Q: The target is a chemotaxis protein from Pseudomonadota, possibly a single domain of it, and the binder is a 63-residue minibinder.

Target: MTEEEVCAEGVAKIVVDLTGLLAALQSATIPGKPWQRQLLRDLDEADTHLQILRLTIAMNRRDDEVLSAARSLTSVLTRAASTIGRGRADQGTRDATRLLAGLAKELHARLEAYAE

Starting binder: SSLDLIKEELAGMSRKEQKEFFEEAVKSGVLSYDELSELSKDDPILLAFFLRARREYEREVNQ

In silico complex, binder last:
């Protein structure tokens, strides 16, 4: 396997993990309390950026639009993790949201390296 | 199926026990990653336990 093939494989694995975890959080979060509604809005925004990334990765693109989507995904999930971490949600939900943010940061870092 | 029995056992565990289950299951290899994914895909807390355990184990193996 070439270095590019290994890098692209690592990116695809992170995208699969993000997709699964984001969908699980969306499905499990009831739109009741204000923090739940805010989390759902953040996850919807994150999903928009993630769908752009899935499409552009499938097209083997490495341009500024891919990097912009990765940066936006990281920004919204980092904000969501920070907001929810202030003690409104249960520890498990907070931990899962923090993992989402961490996966997005790693994806962004890999896409930056891949684009170079 | 055998995964259905494990799902029932996981549902009876505390969150701490569930976390330890995924940590040990990843290390032991008794269950495949596909099986562990199936066990966890519908509960974001379980999925987070699996993904963290898998990532940590893979980091250890690569050193």
């Amino acid at each position: 396997m070439t270095e590019e093939e290994v890098c692209a494989e690592g990116v695809a694995k992170i995208v699969v993990d993000l997709t699964g975890l984001l969908a699980a959080l969306q499905s499990a979060t009831i739109p009741g309390k204000p923090w739940q509604r805010q989390l759902l809005r953040d996850l919807d925004e994150a999903d928009t950026h993630l769908q752009i990334l899935r499409l552009t990765i499938a097209m083997n693109r490495r341009d500024d639009e891919v990097l912009s989507a990765a940066r936006s995904l990281t920004s919204v999930l980092t904000r969501a993790a920070s907001t929810i971490g202030r003690g409104r949600a249960d520890q498990g939900t907070r931990d899962a949201t923090r993992l989402l943010a961490g996966l997005a940061k790693e994806l962004h870092a890999r896409l930056e390296a891949y684009a170079e | 199926s055998s995964l259905d029995l494990i799902k029932e056992e996981l549902a009876g565990m505390s969150r701490k026990e569930q976390k330890e289950f995924f940590e040990e299951a990843v290390k032991s290899g008794v269950l495949s990653y596909d099986e562990l994914s199936e066990l966890s895909k519908d509960d974001p807390i379980l999925l987070a336990f699996f993904l963290r355990a898998r990532r940590e184990y893979e980091r250890e193996v690569n050193q």

How does this design sit on the target?

A: All structures and binding effects discussed here are computed, not measured. The binder docks through its fourth helix. Its Pro44 rests on target Ala24, Leu25 and Ala28, Ile45 on target Gly92, Leu47 on target Gly20 and Leu21, Ala48 on target Ala96, and Leu51 on target Asp17, Leu21 and Leu99.

Binder Arg52 hydrogen-bonds to the backbone of target Asp95 and lies against target Leu99. Binder Arg54 forms a salt bridge with target Asp17, while binder Arg55 pairs with target Glu106 and touches target Leu103. This design is the first baseline, and any better one replaces it.

Q: How does the binder substitution Leu47→Thr alter recognition of the target?

A: Predicted recognition worsens sharply. Leucine covers target Gly20 and Leu21, whereas the variant has no reliable placement. Threonine is probably too short and polar for that nonpolar patch.

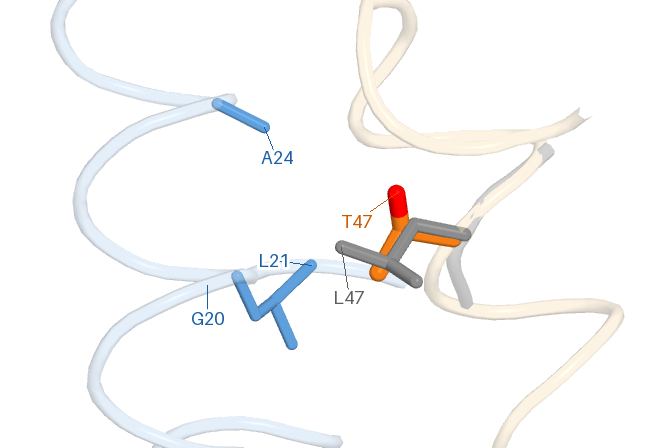
Leu47→Thr overlaid on the baseline pose, with the old side chain gray, the new one orange, and target Gly20, Leu21 and Ala24 blue. Throughout, dashed lines are the polar contacts of just the one model drawn; the discussion ignores those that don't recur across predictions.

Q: Should Leu31→Phe + Arg52→Lys enhance or reduce affinity?

A: A large reduction is expected. Binder Leu31 is a loop residue without stable target contact, while lysine may fail to reproduce arginine's fit against target Asp95 and Leu99. The docking is uncertain, and neither substitution can be blamed alone.

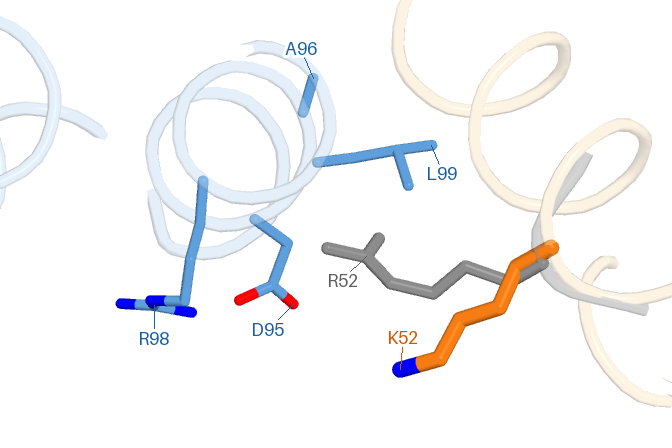
Arg52→Lys beside target Asp95, Arg98 and Leu99.

Q: Is the Glu58→Asp version a better binder than the baseline?

A: No, it is predicted to be poorer, and its pose is unresolved. Binder Glu58 has no lasting target contact, so contacts do not explain this. Aspartate's lower helix propensity might unsettle the fourth helix.

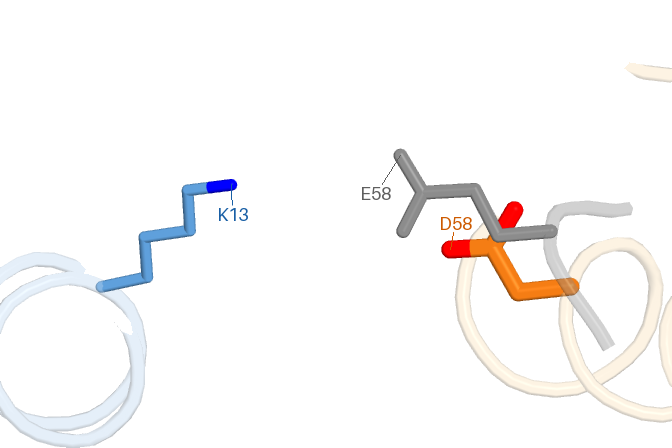
Glu58→Asp with target Lys13.

Q: Would Glu8→Arg + Ile45→Leu + Arg52→Lys make the binder better?

A: Probably not; it looks far worse in the prediction, with no dependable pose. Binder Glu8, in the first helix, makes no regular target contact, but the other substitutions alter side chains that meet target Gly92, Asp95 and Leu99. Arg52→Lys is again a suspect, though not isolated.

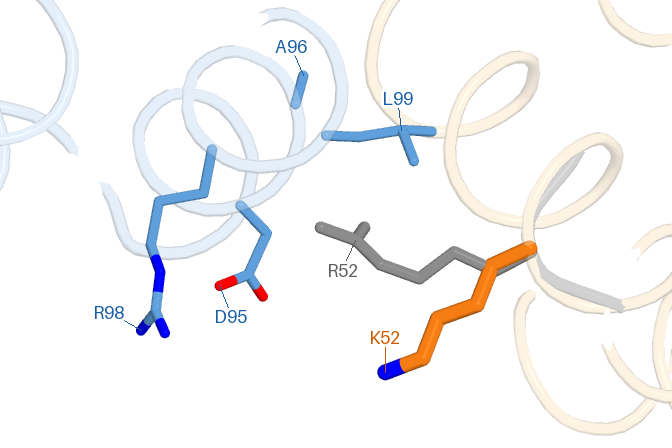
Arg52→Lys overlaid on the baseline pose near target Asp95 and Leu99.

Q: Is the interaction likely to be reinforced by Pro44→Met + Ala48→Tyr + Leu51→Asn?

A: No, it is predicted to be badly undermined, and the new contacts are unclear. Methionine replaces a compact ring against target Ala24, Leu25 and Ala28, tyrosine may crowd target Ala96, and asparagine brings a polar group to target Leu21 and Leu99. Any of these could contribute.

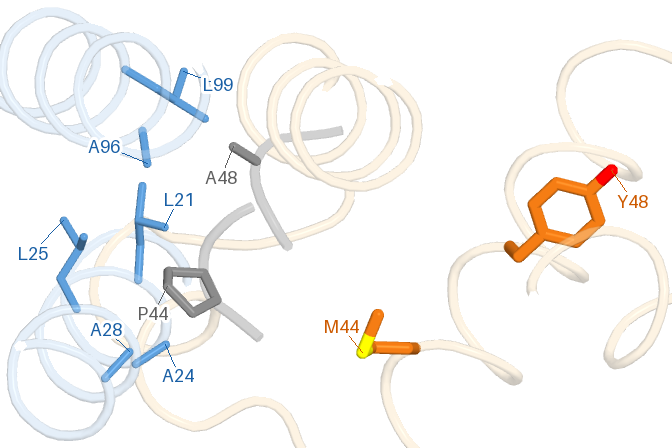
Pro44→Met + Ala48→Tyr overlaid on the baseline pose near target Ala24, Leu25, Ala28 and Ala96.

Q: What is the binding outcome of Arg52→Glu?

A: A large predicted reduction, with no settled docking. Glutamate cannot donate arginine's hydrogen bond to the backbone of target Asp95, and that residue's negative charge may repel it.

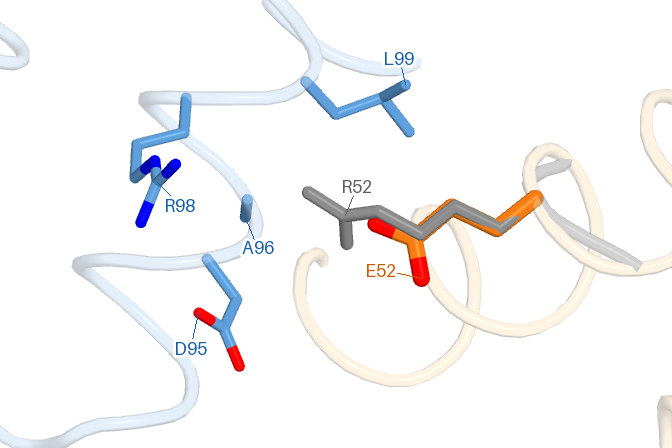
Arg52→Glu overlaid on the baseline pose near target Asp95, Arg98 and Leu99.

Q: How does Lys41→Tyr + Pro44→Ile + Ile45→Val affect recognition?

A: Modelled recognition becomes much worse, and the binder cannot be placed reliably. In the baseline, third-helix Lys41 only grazes target Ala24, while Pro44 and Ile45 meet the target around Leu25 and Gly92. Adjacent beta-branched residues may distort the start of the fourth helix.

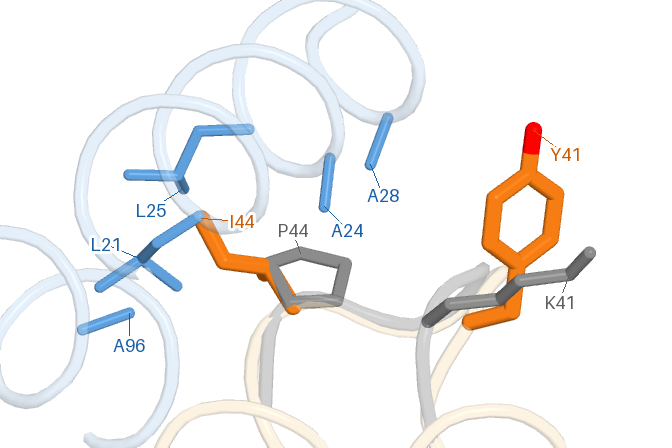
Lys41→Tyr + Pro44→Ile overlaid on the baseline pose near target Ala24, Leu25 and Ala28.

Q: Is Arg52→Tyr expected to raise or lower affinity?

A: It is expected to lower it greatly, leaving the pose in doubt. A rigid ring presumably cannot follow arginine's path along target Leu99 to Asp95. Together with the glutamate round, this suggests arginine's reach and charge suit the site.

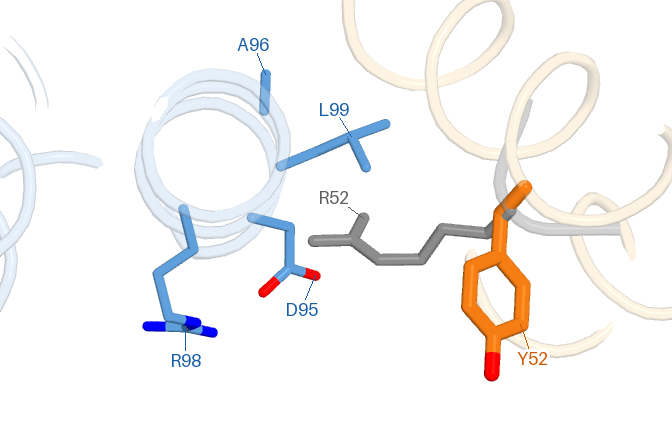
Arg52→Tyr beside target Asp95, Arg98 and Leu99.

Q: Does Lys41→Ile + Leu47→Ile give a better binder than the baseline?

A: No, a poorer one is predicted, without a clear placement. Isoleucine keeps leucine's hydrophobicity but branches nearer the backbone, which may fit target Gly20 and Leu21 less well. Losing the lysine near target Ala24 could also matter.

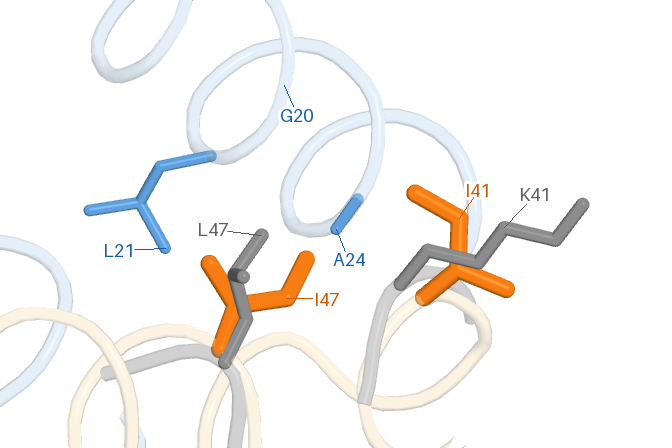
Lys41→Ile + Leu47→Ile overlaid on the baseline pose near target Gly20, Leu21 and Ala24.

Q: Would Ile45→Gly improve the binder?

A: Probably, yes: the prediction is better, and this becomes the baseline. Isoleucine presses on target Gly92, which glycine only brushes. Binder Arg15, in the second helix, now touches target Gln91 and forms a salt bridge with target Asp95. Meanwhile, binder Leu47 loses target Gly20, and binder Arg52 loses its backbone hydrogen bond, so that bond seems dispensable. Removing bulk may let the binder settle differently.

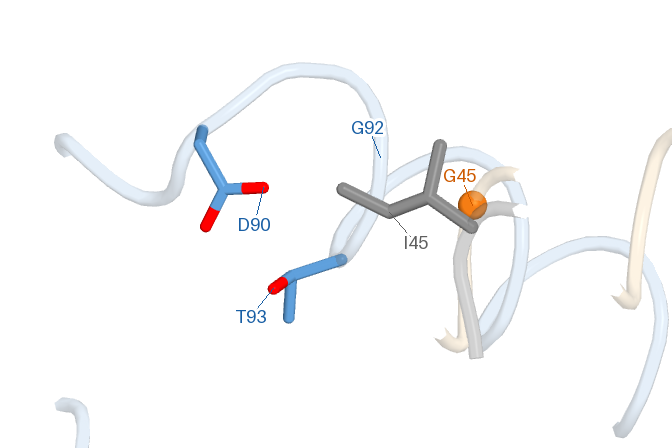
Ile45→Gly beside target Asp90, Gly92 and Thr93.

Q: Is Ser1→Asn likely to reinforce the interaction?

A: No, the predicted interaction stays about the same. Neither residue at this end of the binder engages the target steadily, and the baseline keeps serine.

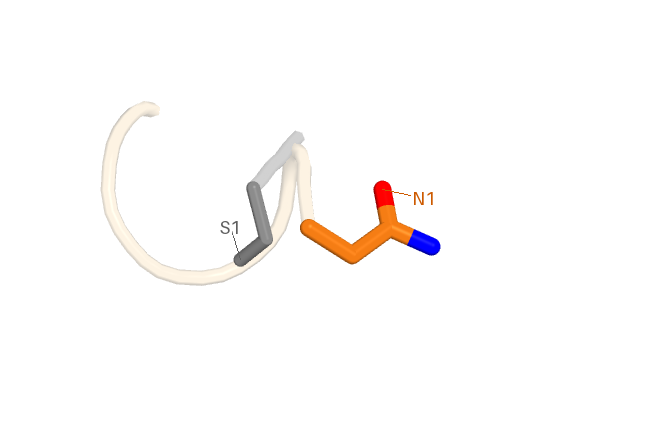
Ser1→Asn, with no target residue near enough to draw.

Q: What happens to binding with Lys41→Asp + Phe49→Thr + Leu51→Met?

A: A reduction is predicted. Aspartate still skims target Ala24, methionine keeps leucine's partners, and threonine loses phenylalanine's faint touch on target Asp95. Binder Ala48 even gains target Leu99, and binder Arg52 recovers its hydrogen bond, so the contacts do not readily explain the decline.

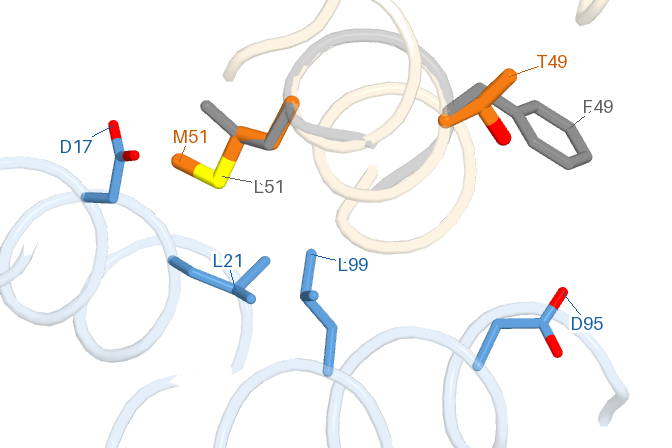
Phe49→Thr + Leu51→Met with target Asp17, Leu21, Asp95 and Leu99.

Q: How does recognition change with Arg15→His + Leu47→Tyr + Ala48→Ile?

A: It worsens greatly in the prediction, and no trustworthy pose emerges. Histidine is unlikely to keep arginine's salt bridge to target Asp95, while tyrosine and isoleucine may crowd target Leu21 and Ala96. Their effects cannot be separated.

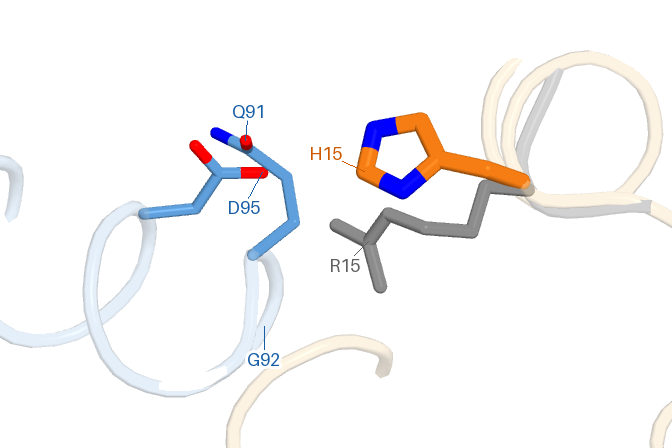
Arg15→His overlaid on the baseline pose near target Gln91, Gly92 and Asp95.

Q: Is Arg15→Gln + Arg54→Asp expected to enhance or reduce affinity?

A: It is expected to reduce it. Glutamine loses the salt bridge to target Asp95 and only grazes target Gln91. Binder Asp54 pairs with target Lys13 but sits near target Asp17, plausibly turning attraction into repulsion. A new hydrogen bond from binder Tyr33 to target Asp17 and contact between binder Ala48 and target Asp95 apparently do not compensate.

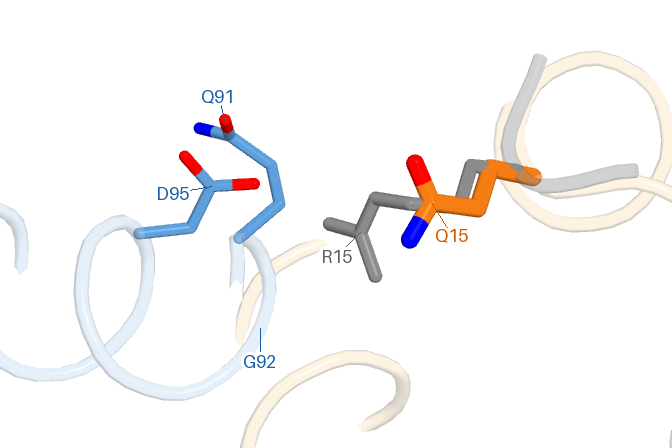
Arg15→Gln beside target Gln91, Gly92 and Asp95.

Q: Is the Ser37→Tyr + Ala48→Val version better than the baseline?

A: Yes, it is predicted to bind better, and both substitutions carry forward. Tyrosine reaches from the third helix to target Gly20, where serine has no stable contact. Valine keeps target Ala96 and adds target Asp95 and Leu99. Binder Arg55 gains a salt bridge to target Asp17, although binder Arg15 loses target Gln91 and Asp95. Fuller packing may explain the gain, but neither substitution earns sole credit.

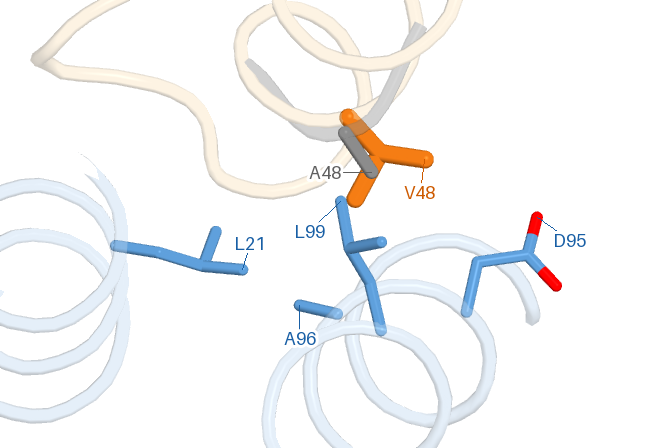
Ala48→Val among target Leu21, Asp95, Ala96 and Leu99.

Q: Would Ser1→Asn + Ser14→Thr + Phe50→Tyr make the binder better?

A: Probably, yes: predicted binding improves, and this becomes the baseline. The two loop positions and fourth-helix position 50 lack persistent target contacts before and after, so the contacts offer no explanation.

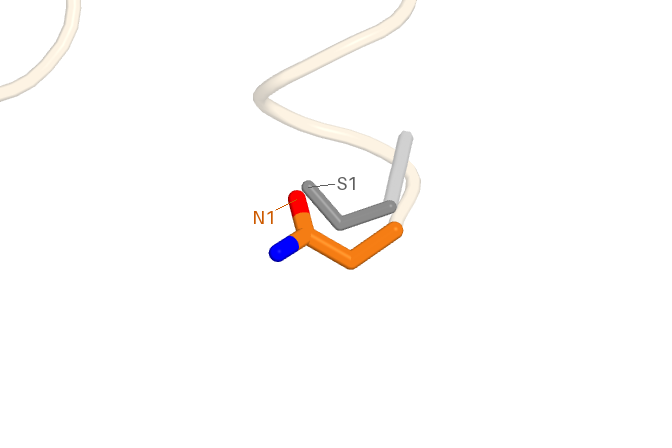
Ser1→Asn, with no target residue within drawing range.

Q: Is the interaction likely to be reinforced by Leu51→Met + Arg54→Lys + Arg55→Trp?

A: No, it is predicted to be severely weakened, with uncertain docking. Tryptophan cannot make arginine's salt bridges to target Asp17 and Glu106. Lysine may pair differently with target Asp17, and methionine may fit target Leu21 and Leu99 less snugly. The lost charge is a plausible cause, but is not isolated.

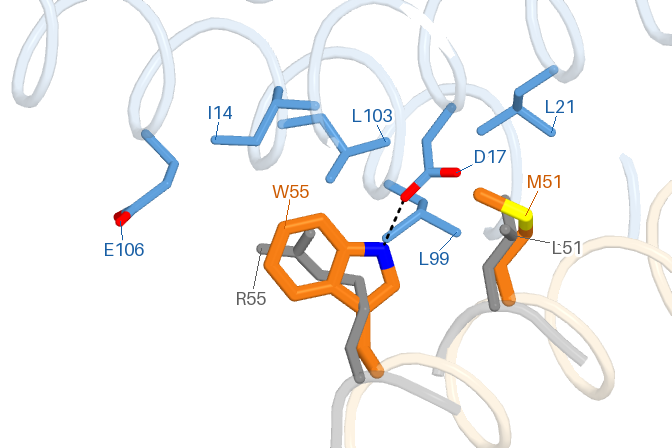
Leu51→Met + Arg55→Trp with target Asp17, Leu21, Leu99, Leu103 and Glu106.

Q: Which design is best overall?

A: The one carrying Ser1→Asn + Ser14→Thr + Ser37→Tyr + Ile45→Gly + Ala48→Val + Phe50→Tyr. It is predicted to bind far better than the start, with a confidently modelled interface.

Final binder: NSLDLIKEELAGMTRKEQKEFFEEAVKSGVLSYDELYELSKDDPGLLVFYLRARREYEREVNQ

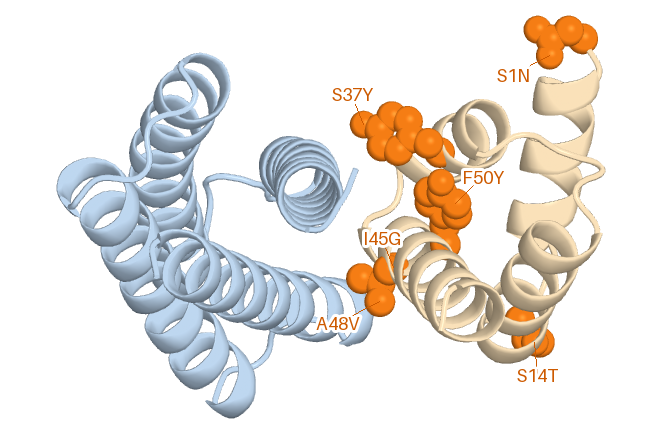
The final complex, with the target pale blue, the binder pale orange, and side chains that differ from the start as orange spheres.

Q: What does this target want from a binder?

A: The predictions favor a helix with compact nonpolar side chains: binder Pro44 on target Leu25 and Ala28, Leu47 on target Leu21, Val48 on target Asp95, Ala96 and Leu99, and Leu51 on target Asp17, Leu21 and Leu99. Beside these they favor positive charge, with binder Arg54 and Arg55 pairing with target Asp17, and Arg55 also reaching target Glu106.

Glycine is preferred to isoleucine at binder position 45, opposite target Gly92. Arginine fares best among the residues tried at binder position 52, although it ends up near the like charge of target Arg98, leaving its role uncertain. Binder Tyr37 arrives together with Val48 but is not among the final design's main contacts.

The predictions disfavor threonine at binder position 47, glutamate or tyrosine at 52, and aspartate at 58. More tentatively, since the evidence comes from combined substitutions, they disfavor large rings at 47 or 48 and the loss of positive charge at 54 or 55.